Engineer: The target is a RelE/ParE family toxin from a type II toxin-antitoxin system of Pseudomonadota. Its site combines a hydrophobic patch with many positively charged side chains.

The target sequence is: MRRLVIEPPARADIKAIRAYSRRAFGSGAQQKYGALMRRAFVLLCADPERAGAQRREDLPRAPYVFHLRHARTRGAAPKTARHFIIFTFDEAALTVLRVLHDSMDVPQRLGDD

The starting minibinder, of 83 residues, is: MKKTPKQILFEGLVDLEIIDFDDKDSTKELEKKLEKILKEIEKAPVSDEFKDVLKEALKLVKDGGKDKKEAAKIKKKMLKLLQ

A model of the two together, with the target as the first chain:
């Protein structure tokens, strides 16, 4: 199980997602989306090359991208998962670089490059 | 309780890594979550060290995460128990 490292830009991304979710959909939805994100981090720390994780060698630092929809469980997840986790890893740690909304990434879409 | 002790501990560590202590609502939410976890593990077959680190995490959250050195110590203890 790798240690979770969240870089400052990703920490800001997570903060913004939590604030938006609470503001737009209330604390119940915020809690469910937070649980989805936590589950994704746990899954990736255990197996960073799991199904749904794709290496983007065309991007600086050759990061992996993982869409939160791949972390959903049946019946327990929020209705929509809308973010990519952008990360790198080694044997010791999983390092989260960014957590980006799948629509706001149109010009900087890590999946298009 | 369906989650394993290691899953519970690692999820707590992730929550501590992503928490924004300046957000009072998020801090209260995490506090309630940790209280629920501690109640659920009261009868679970886990070590006293496992229970103690979660109690320390709850105290940190109740104190608003003001002591960054204490937060780092708690996270290191949680990591050690995961190994």
């Amino acid at each position: 199980m790798r240690r979770l490292v969240i870089e400052p830009p990703a920490r800001a991304d997570i903060k913004a997602i939590r604030a938006y979710s609470r503001r737009a959909f209330g604390s119940g939805a915020q809690q469910k989306y937070g649980a989805l994100m936590r589950r994704a981090f746990v899954l990736l720390c255990a197996d960073p090359e799991r199904a749904g994780a794709q290496r983007r060698e065309d991007l600086p630092r050759a990061p992996y991208v993982f869409h939160l929809r791949h972390a959903r469980t049946r019946g327990a997840a929020p209705k929509t998962a809308r973010h990519f986790i952008i990360f790198t890893f080694d044997e010791a740690a999983l390092t989260v670089l960014r957590v980006l909304h799948d629509s706001m990434d149109v010009p900087q879409r890590l999946g298009d490059d | 309780m369906k989650k394993t002790p290691k899953q519970i501990l690692f999820e707590g560590l992730v929550d501590l890594e992503i928490i924004d202590f300046d957000d009072k609502d998020s801090t209260k939410e995490l506090e309630k979550k940790l209280e629920k976890i501690l109640k659920e593990i009261e009868k679970a077959p886990v070590s006293d060290e496992f229970k103690d680190v979660l109690k320390e995490a709850l105290k940190l959250v109740k104190d608003g995460g003001k002591d960054k050195k204490e937060a780092a110590k708690i996270k290191k203890k949680m990591l050690k128990l995961l190994q």

Analyst: Everything said here about structures and binding comes from computational prediction, not measurement.

Engineer: The first variant changes the binder's Phe10 to His, Glu11 to Met, Glu17 to Asn and Asp20 to Glu. What happens?

Analyst: On the target, Phe10 touches Met1, Val42 and Cys45, Glu11 touches Arg38, and Glu17 and Asp20 pair with Arg11 and Lys15, respectively. Predicted binding is much weaker, with no reliable placement of the binder. No single replacement can be blamed.

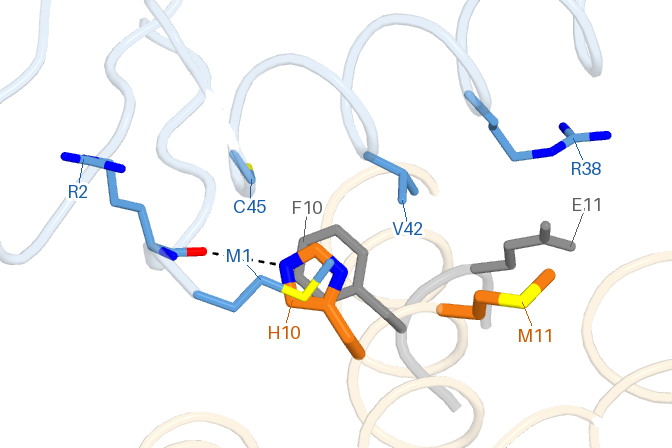
Phe10 to His and Glu11 to Met near target Met1, Arg38, Val42 and Cys45, with old side chains gray, new ones orange and target residues blue. Here and below, any dashes link polar atoms that lie close in one sampled model; the description keeps to bonds found in a majority of the models.

Engineer: What about Ser26 to Arg, in helix 2?

Analyst: Ser26 hydrogen-bonds to target Arg18. The replacement is predicted to diminish binding and leaves the pose uncertain. A bulky cation may be unwelcome beside that arginine.

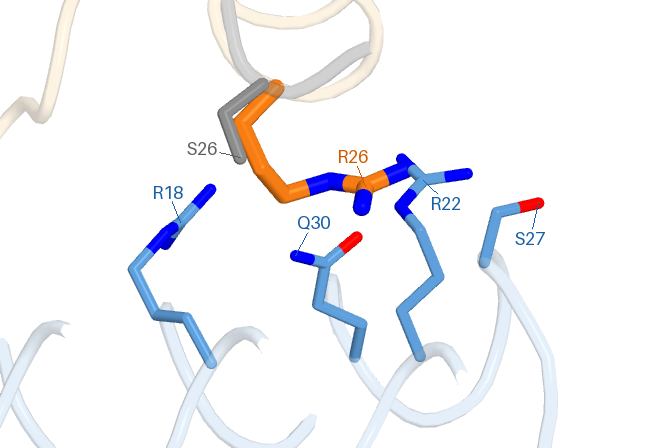
Ser26 to Arg, overlaid on the earlier pose, near target Arg18 and Arg22.

Engineer: And Glu17 to Asp, Asp20 to Ile, Glu29 to Gln and Leu79 to Ile?

Analyst: The three acids form salt bridges with target Arg11, Lys15 and Arg18, while Leu79 rests against target Arg3. The modelled interaction gets weaker, without a dependable pose. Disturbing several charge pairs together may be responsible.

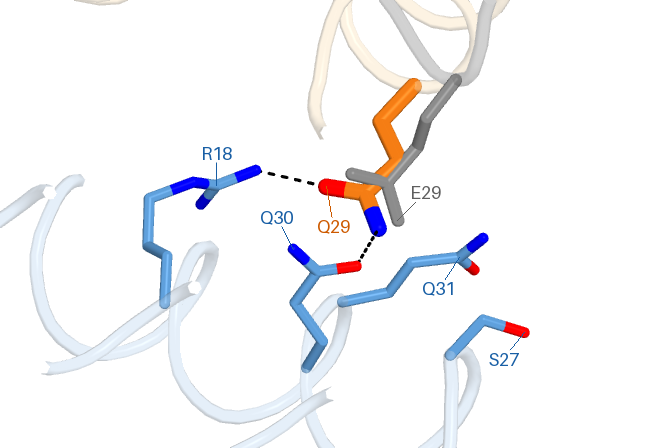
Glu29 to Gln near target Arg18 and Gln31.

Engineer: How does Val14 to Ser fare?

Analyst: Val14, in helix 1, nestles against target Leu4, Arg38 and Phe41. Predicted binding is sharply reduced, and no clear pose emerges. A small polar group probably cannot fill this largely hydrophobic spot.

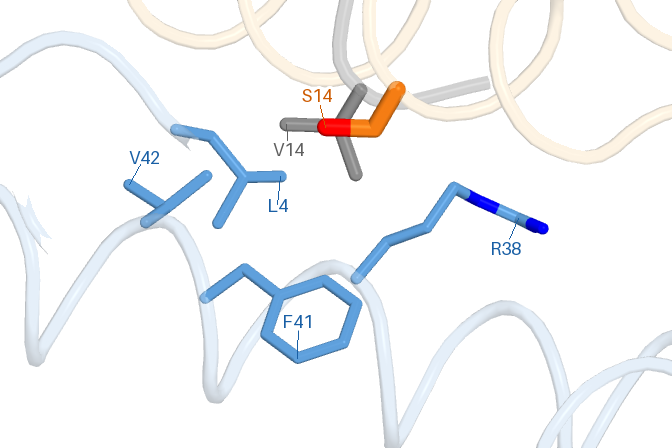
Val14 to Ser among target Leu4, Arg38 and Phe41.

Engineer: What does Asp15 to Arg do?

Analyst: Asp15 forms a salt bridge with target Arg38. Predicted binding is essentially unchanged, so the starting sequence remains the working design. Arg15 lies against Arg38, and that packing may offset the repulsion of like charges.

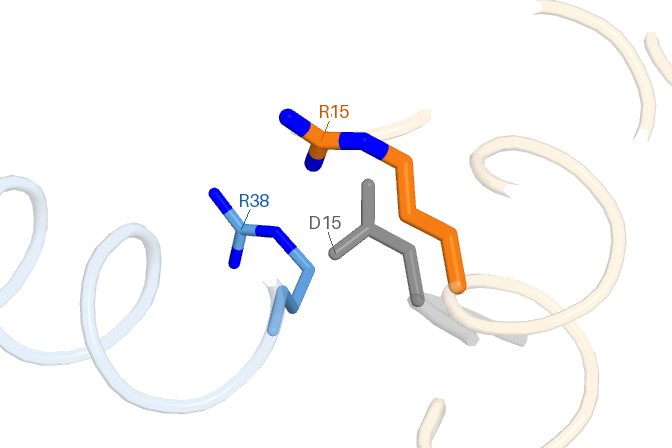
Asp15 to Arg beside target Arg38.

Engineer: What about Glu17 to Asp, Ile18 to Thr, Asp20 to Asn and Lys33 to Ile?

Analyst: On the target, the acids pair with Arg11 and Lys15, Ile18 touches Ile6 and Phe41, and Lys33 sits near Arg38. The modelled interaction gets far weaker, with no trustworthy pose. Lost hydrophobic packing and charge pairing could both contribute.

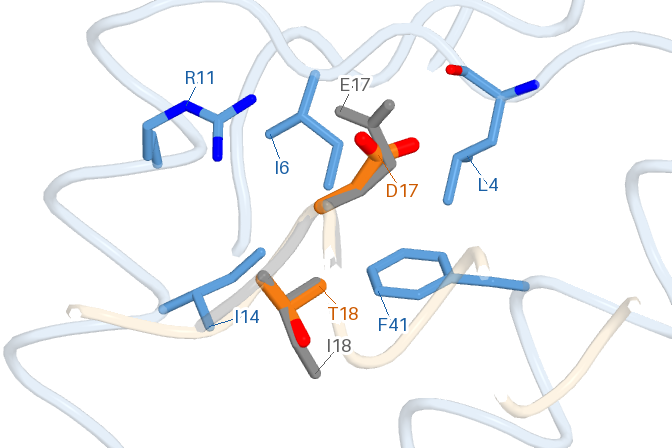
Ile18 to Thr and Glu17 to Asp, overlaid on the earlier pose, near target Ile6, Arg11 and Phe41.

Engineer: And Phe10 to Met?

Analyst: The ring lies against target Met1, Val42 and Cys45. This replacement is predicted to boost binding and enters the working design. Met10 keeps the first two contacts, and binder Glu17 gains packing with target Leu4 and Ile6. A flexible hydrophobic chain may let helix 1 settle better.

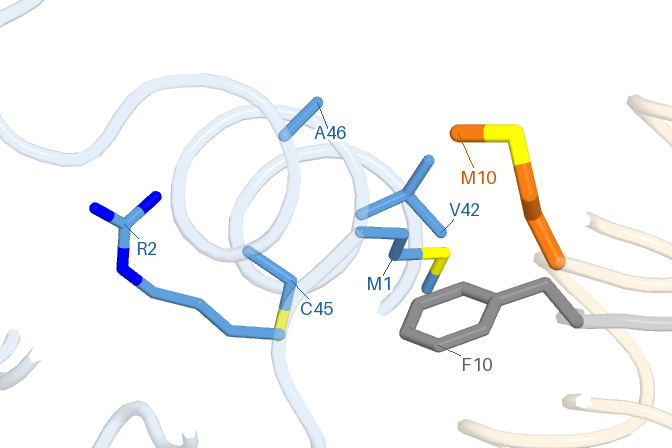
Phe10 to Met near target Met1, Val42 and Cys45.

Engineer: What comes of Leu79 to Asp, in helix 4?

Analyst: Leu79 now only grazes target Met1. Predicted binding is weaker. Asp79 meets target Arg3, but among other shifts, binder Asp20 and Glu29 lose their salt bridges, which may outweigh the gain.

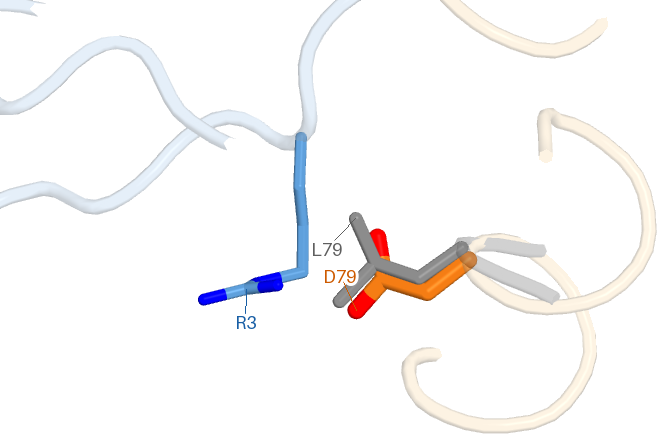
Leu79 to Asp beside target Arg3, with the old binder overlaid on the new pose.

Engineer: How about Ile19 to Gln, Glu29 to Asn, Lys33 to Glu and Leu79 to Asp?

Analyst: On the target, Ile19 brushes Arg11, Glu29 engages Arg18 and Gln31, Lys33 sits near Arg38, and Leu79 grazes Met1. Predicted binding is improved, and all four join the working design. Glu33 forms a salt bridge with Arg38 and a hydrogen bond with Gln31, Asp79 meets Arg3, and Gln19 and Asn29 make only faint contact. Turning repulsion into attraction at position 33 plausibly helps, though no variant isolates it.

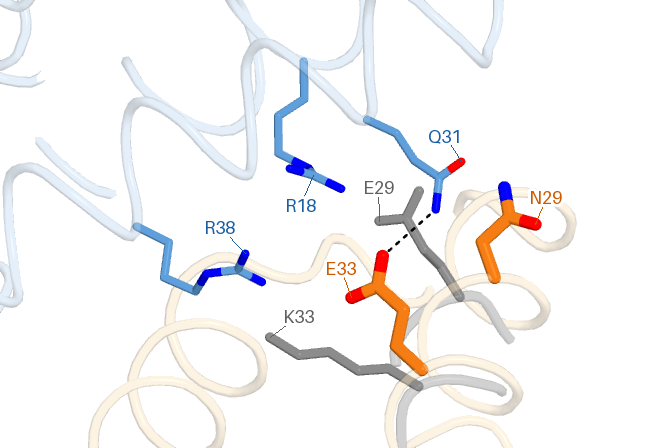
Glu29 to Asn and Lys33 to Glu near target Arg18, Gln31 and Arg38.

Engineer: What happens with Glu17 to Ile?

Analyst: Glu17 holds target Arg11 through a salt bridge and a backbone hydrogen bond. Predicted binding is much weaker, and the binder has no settled position. Losing the charge pair is the likely cause.

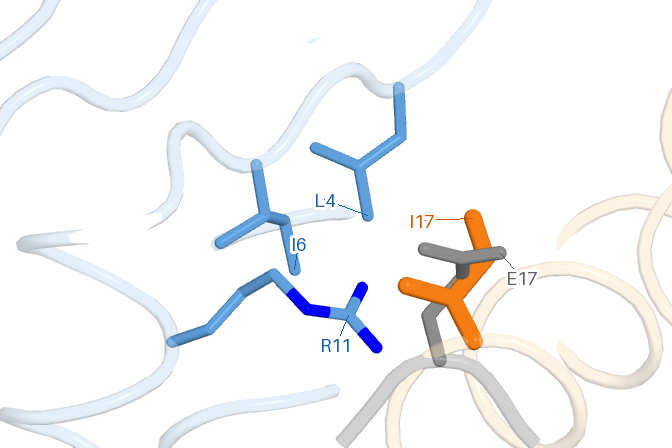
Glu17 to Ile near target Leu4, Ile6 and Arg11.

Engineer: And Met10 to Asn, Asp20 to Glu, Asp22 to Glu and Ser26 to Tyr?

Analyst: On the target, Met10 covers Met1, Val42 and Cys45, both loop aspartates contact Lys15, and Ser26 skims Arg18 and Gln30. The set is predicted to diminish binding greatly, leaving no reliable pose. A polar residue on the hydrophobic patch is one possible cause.

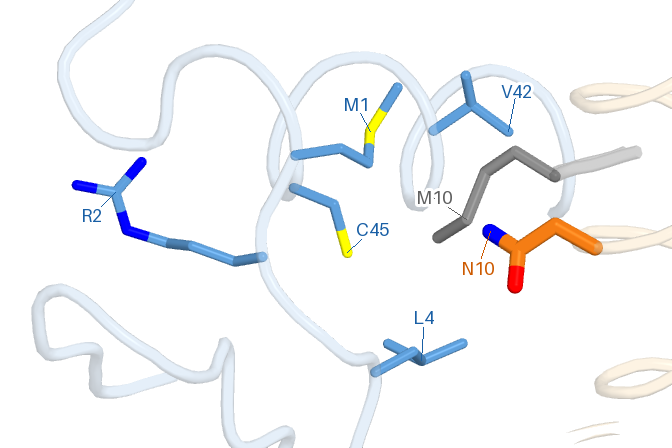
Met10 to Asn, overlaid on the earlier pose, near target Met1, Val42 and Cys45.

Engineer: What does Gly12 to Ser do?

Analyst: Gly12, in helix 1, has no consistent contact with the target. The modelled interaction gets stronger, and the working design takes on Ser12. Serine makes no consistent contact either, so contacts do not explain the gain. Replacing a flexible glycine might steady the helix.

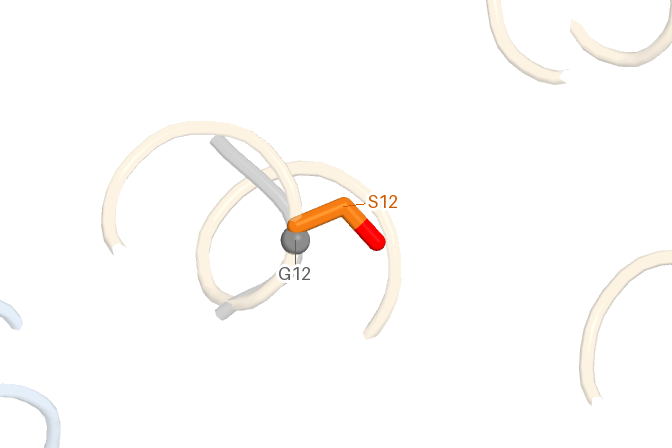
Gly12 to Ser, with no target residue close enough to draw.

Engineer: How does Met10 to Val fare?

Analyst: Met10 spans target Met1, Val42 and Cys45. Predicted binding is greatly reduced. Val10 reaches only the first two, but so did Met10 when introduced, so that alone is not the explanation. Short, branched valine may fill the patch poorly and suit the helix less.

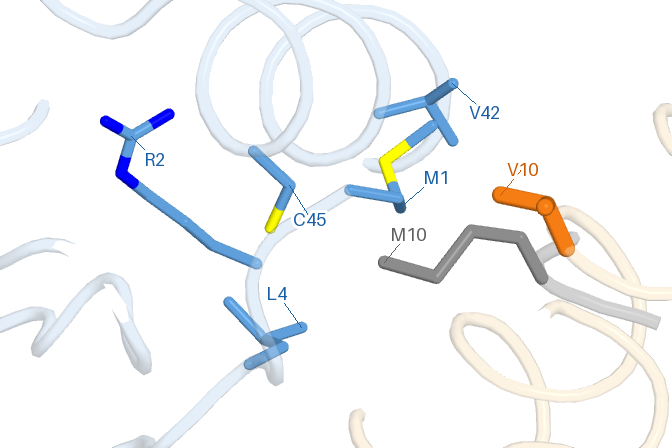
Met10 to Val near target Met1, Val42 and Cys45.

Engineer: What about Gln19 to Ile, Asn29 to Lys, Ile37 to Lys and Leu58 to Lys?

Analyst: Gln19 and Asn29 lightly touch target Arg18 and Gln31, while the other two lack lasting target contacts. Predicted binding is weaker. Lys29 lies against Gln31, and Lys37 approaches target Arg38. Charge repulsion or a less stable binder fold could be responsible.

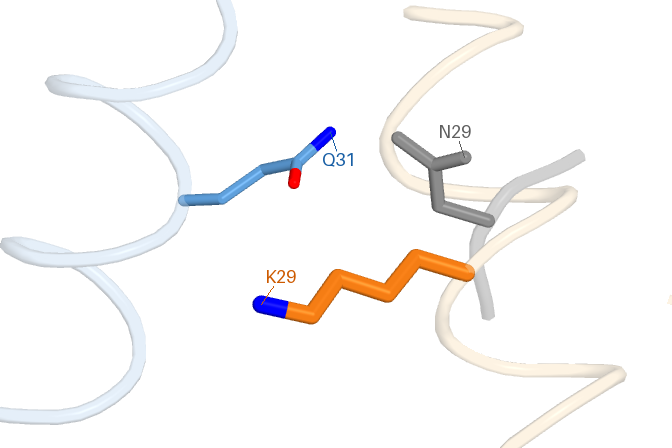
Asn29 to Lys beside target Gln31.

Engineer: And Asn29 to Ile?

Analyst: Asn29 just brushes target Gln31. Predicted binding is about the same, so the working design keeps asparagine. Ile29 sits more closely against Gln31, apparently to little effect.

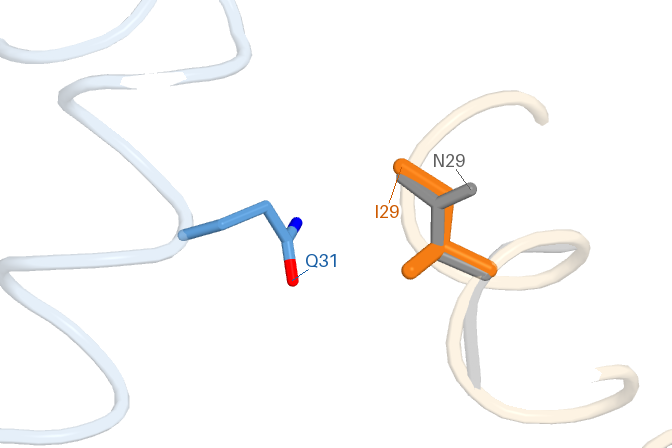
Asn29 to Ile beside target Gln31.

Engineer: What comes of Asp15 to Asn?

Analyst: Asp15 lies against target Arg38 and forms a salt bridge with it. The modelled interaction gets weaker, and Asn15 hardly reaches Arg38. Since arginine was tolerated here in the starting design, keeping substantial contact may matter more than charge alone.

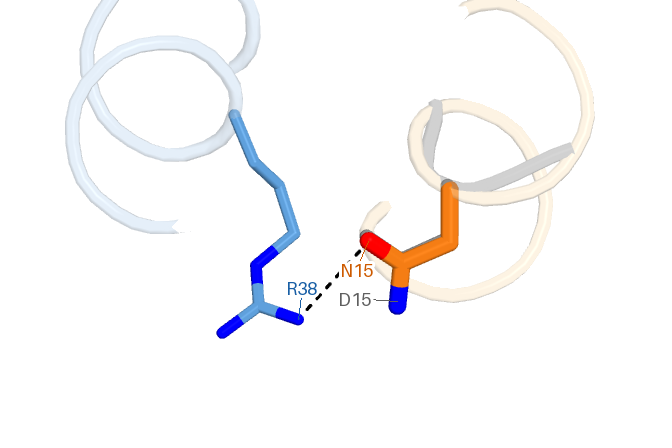
Asp15 to Asn beside target Arg38.

Engineer: Which design comes out best overall?

Analyst: The one carrying Phe10 to Met, Gly12 to Ser, Ile19 to Gln, Glu29 to Asn, Lys33 to Glu and Leu79 to Asp. Its predicted binding is far stronger than at the start, and its interface is modelled with confidence.

Its sequence is: MKKTPKQILMESLVDLEIQDFDDKDSTKNLEKELEKILKEIEKAPVSDEFKDVLKEALKLVKDGGKDKKEAAKIKKKMDKLLQ

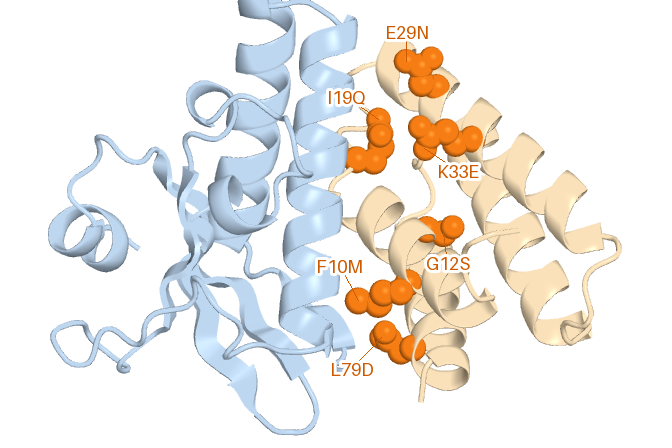
The whole final complex, with the target pale blue, the binder pale orange and side chains that differ from the start as orange spheres.

Engineer: What does this target want from a binder?

Analyst: The predictions favor a hydrophobic face on helix 1: flexible Met10 against target Met1, Val42 and Cys45, Val14 against target Leu4 and Phe41, and Ile18 against target Ile14 and Phe41. Around it they favor acids facing the target's positive charges, especially Glu17 at Arg11, with Asp15 at Arg38, Asp22 at Lys15, and Asp23 and Asp25 at Arg22. Serine is preferred to glycine at binder position 12, while Glu33 and Asp79 are supported only as part of a combination. The predictions argue against valine at 10, a small polar residue at 14, asparagine at 15, losing the acid at 17, and arginine at 26.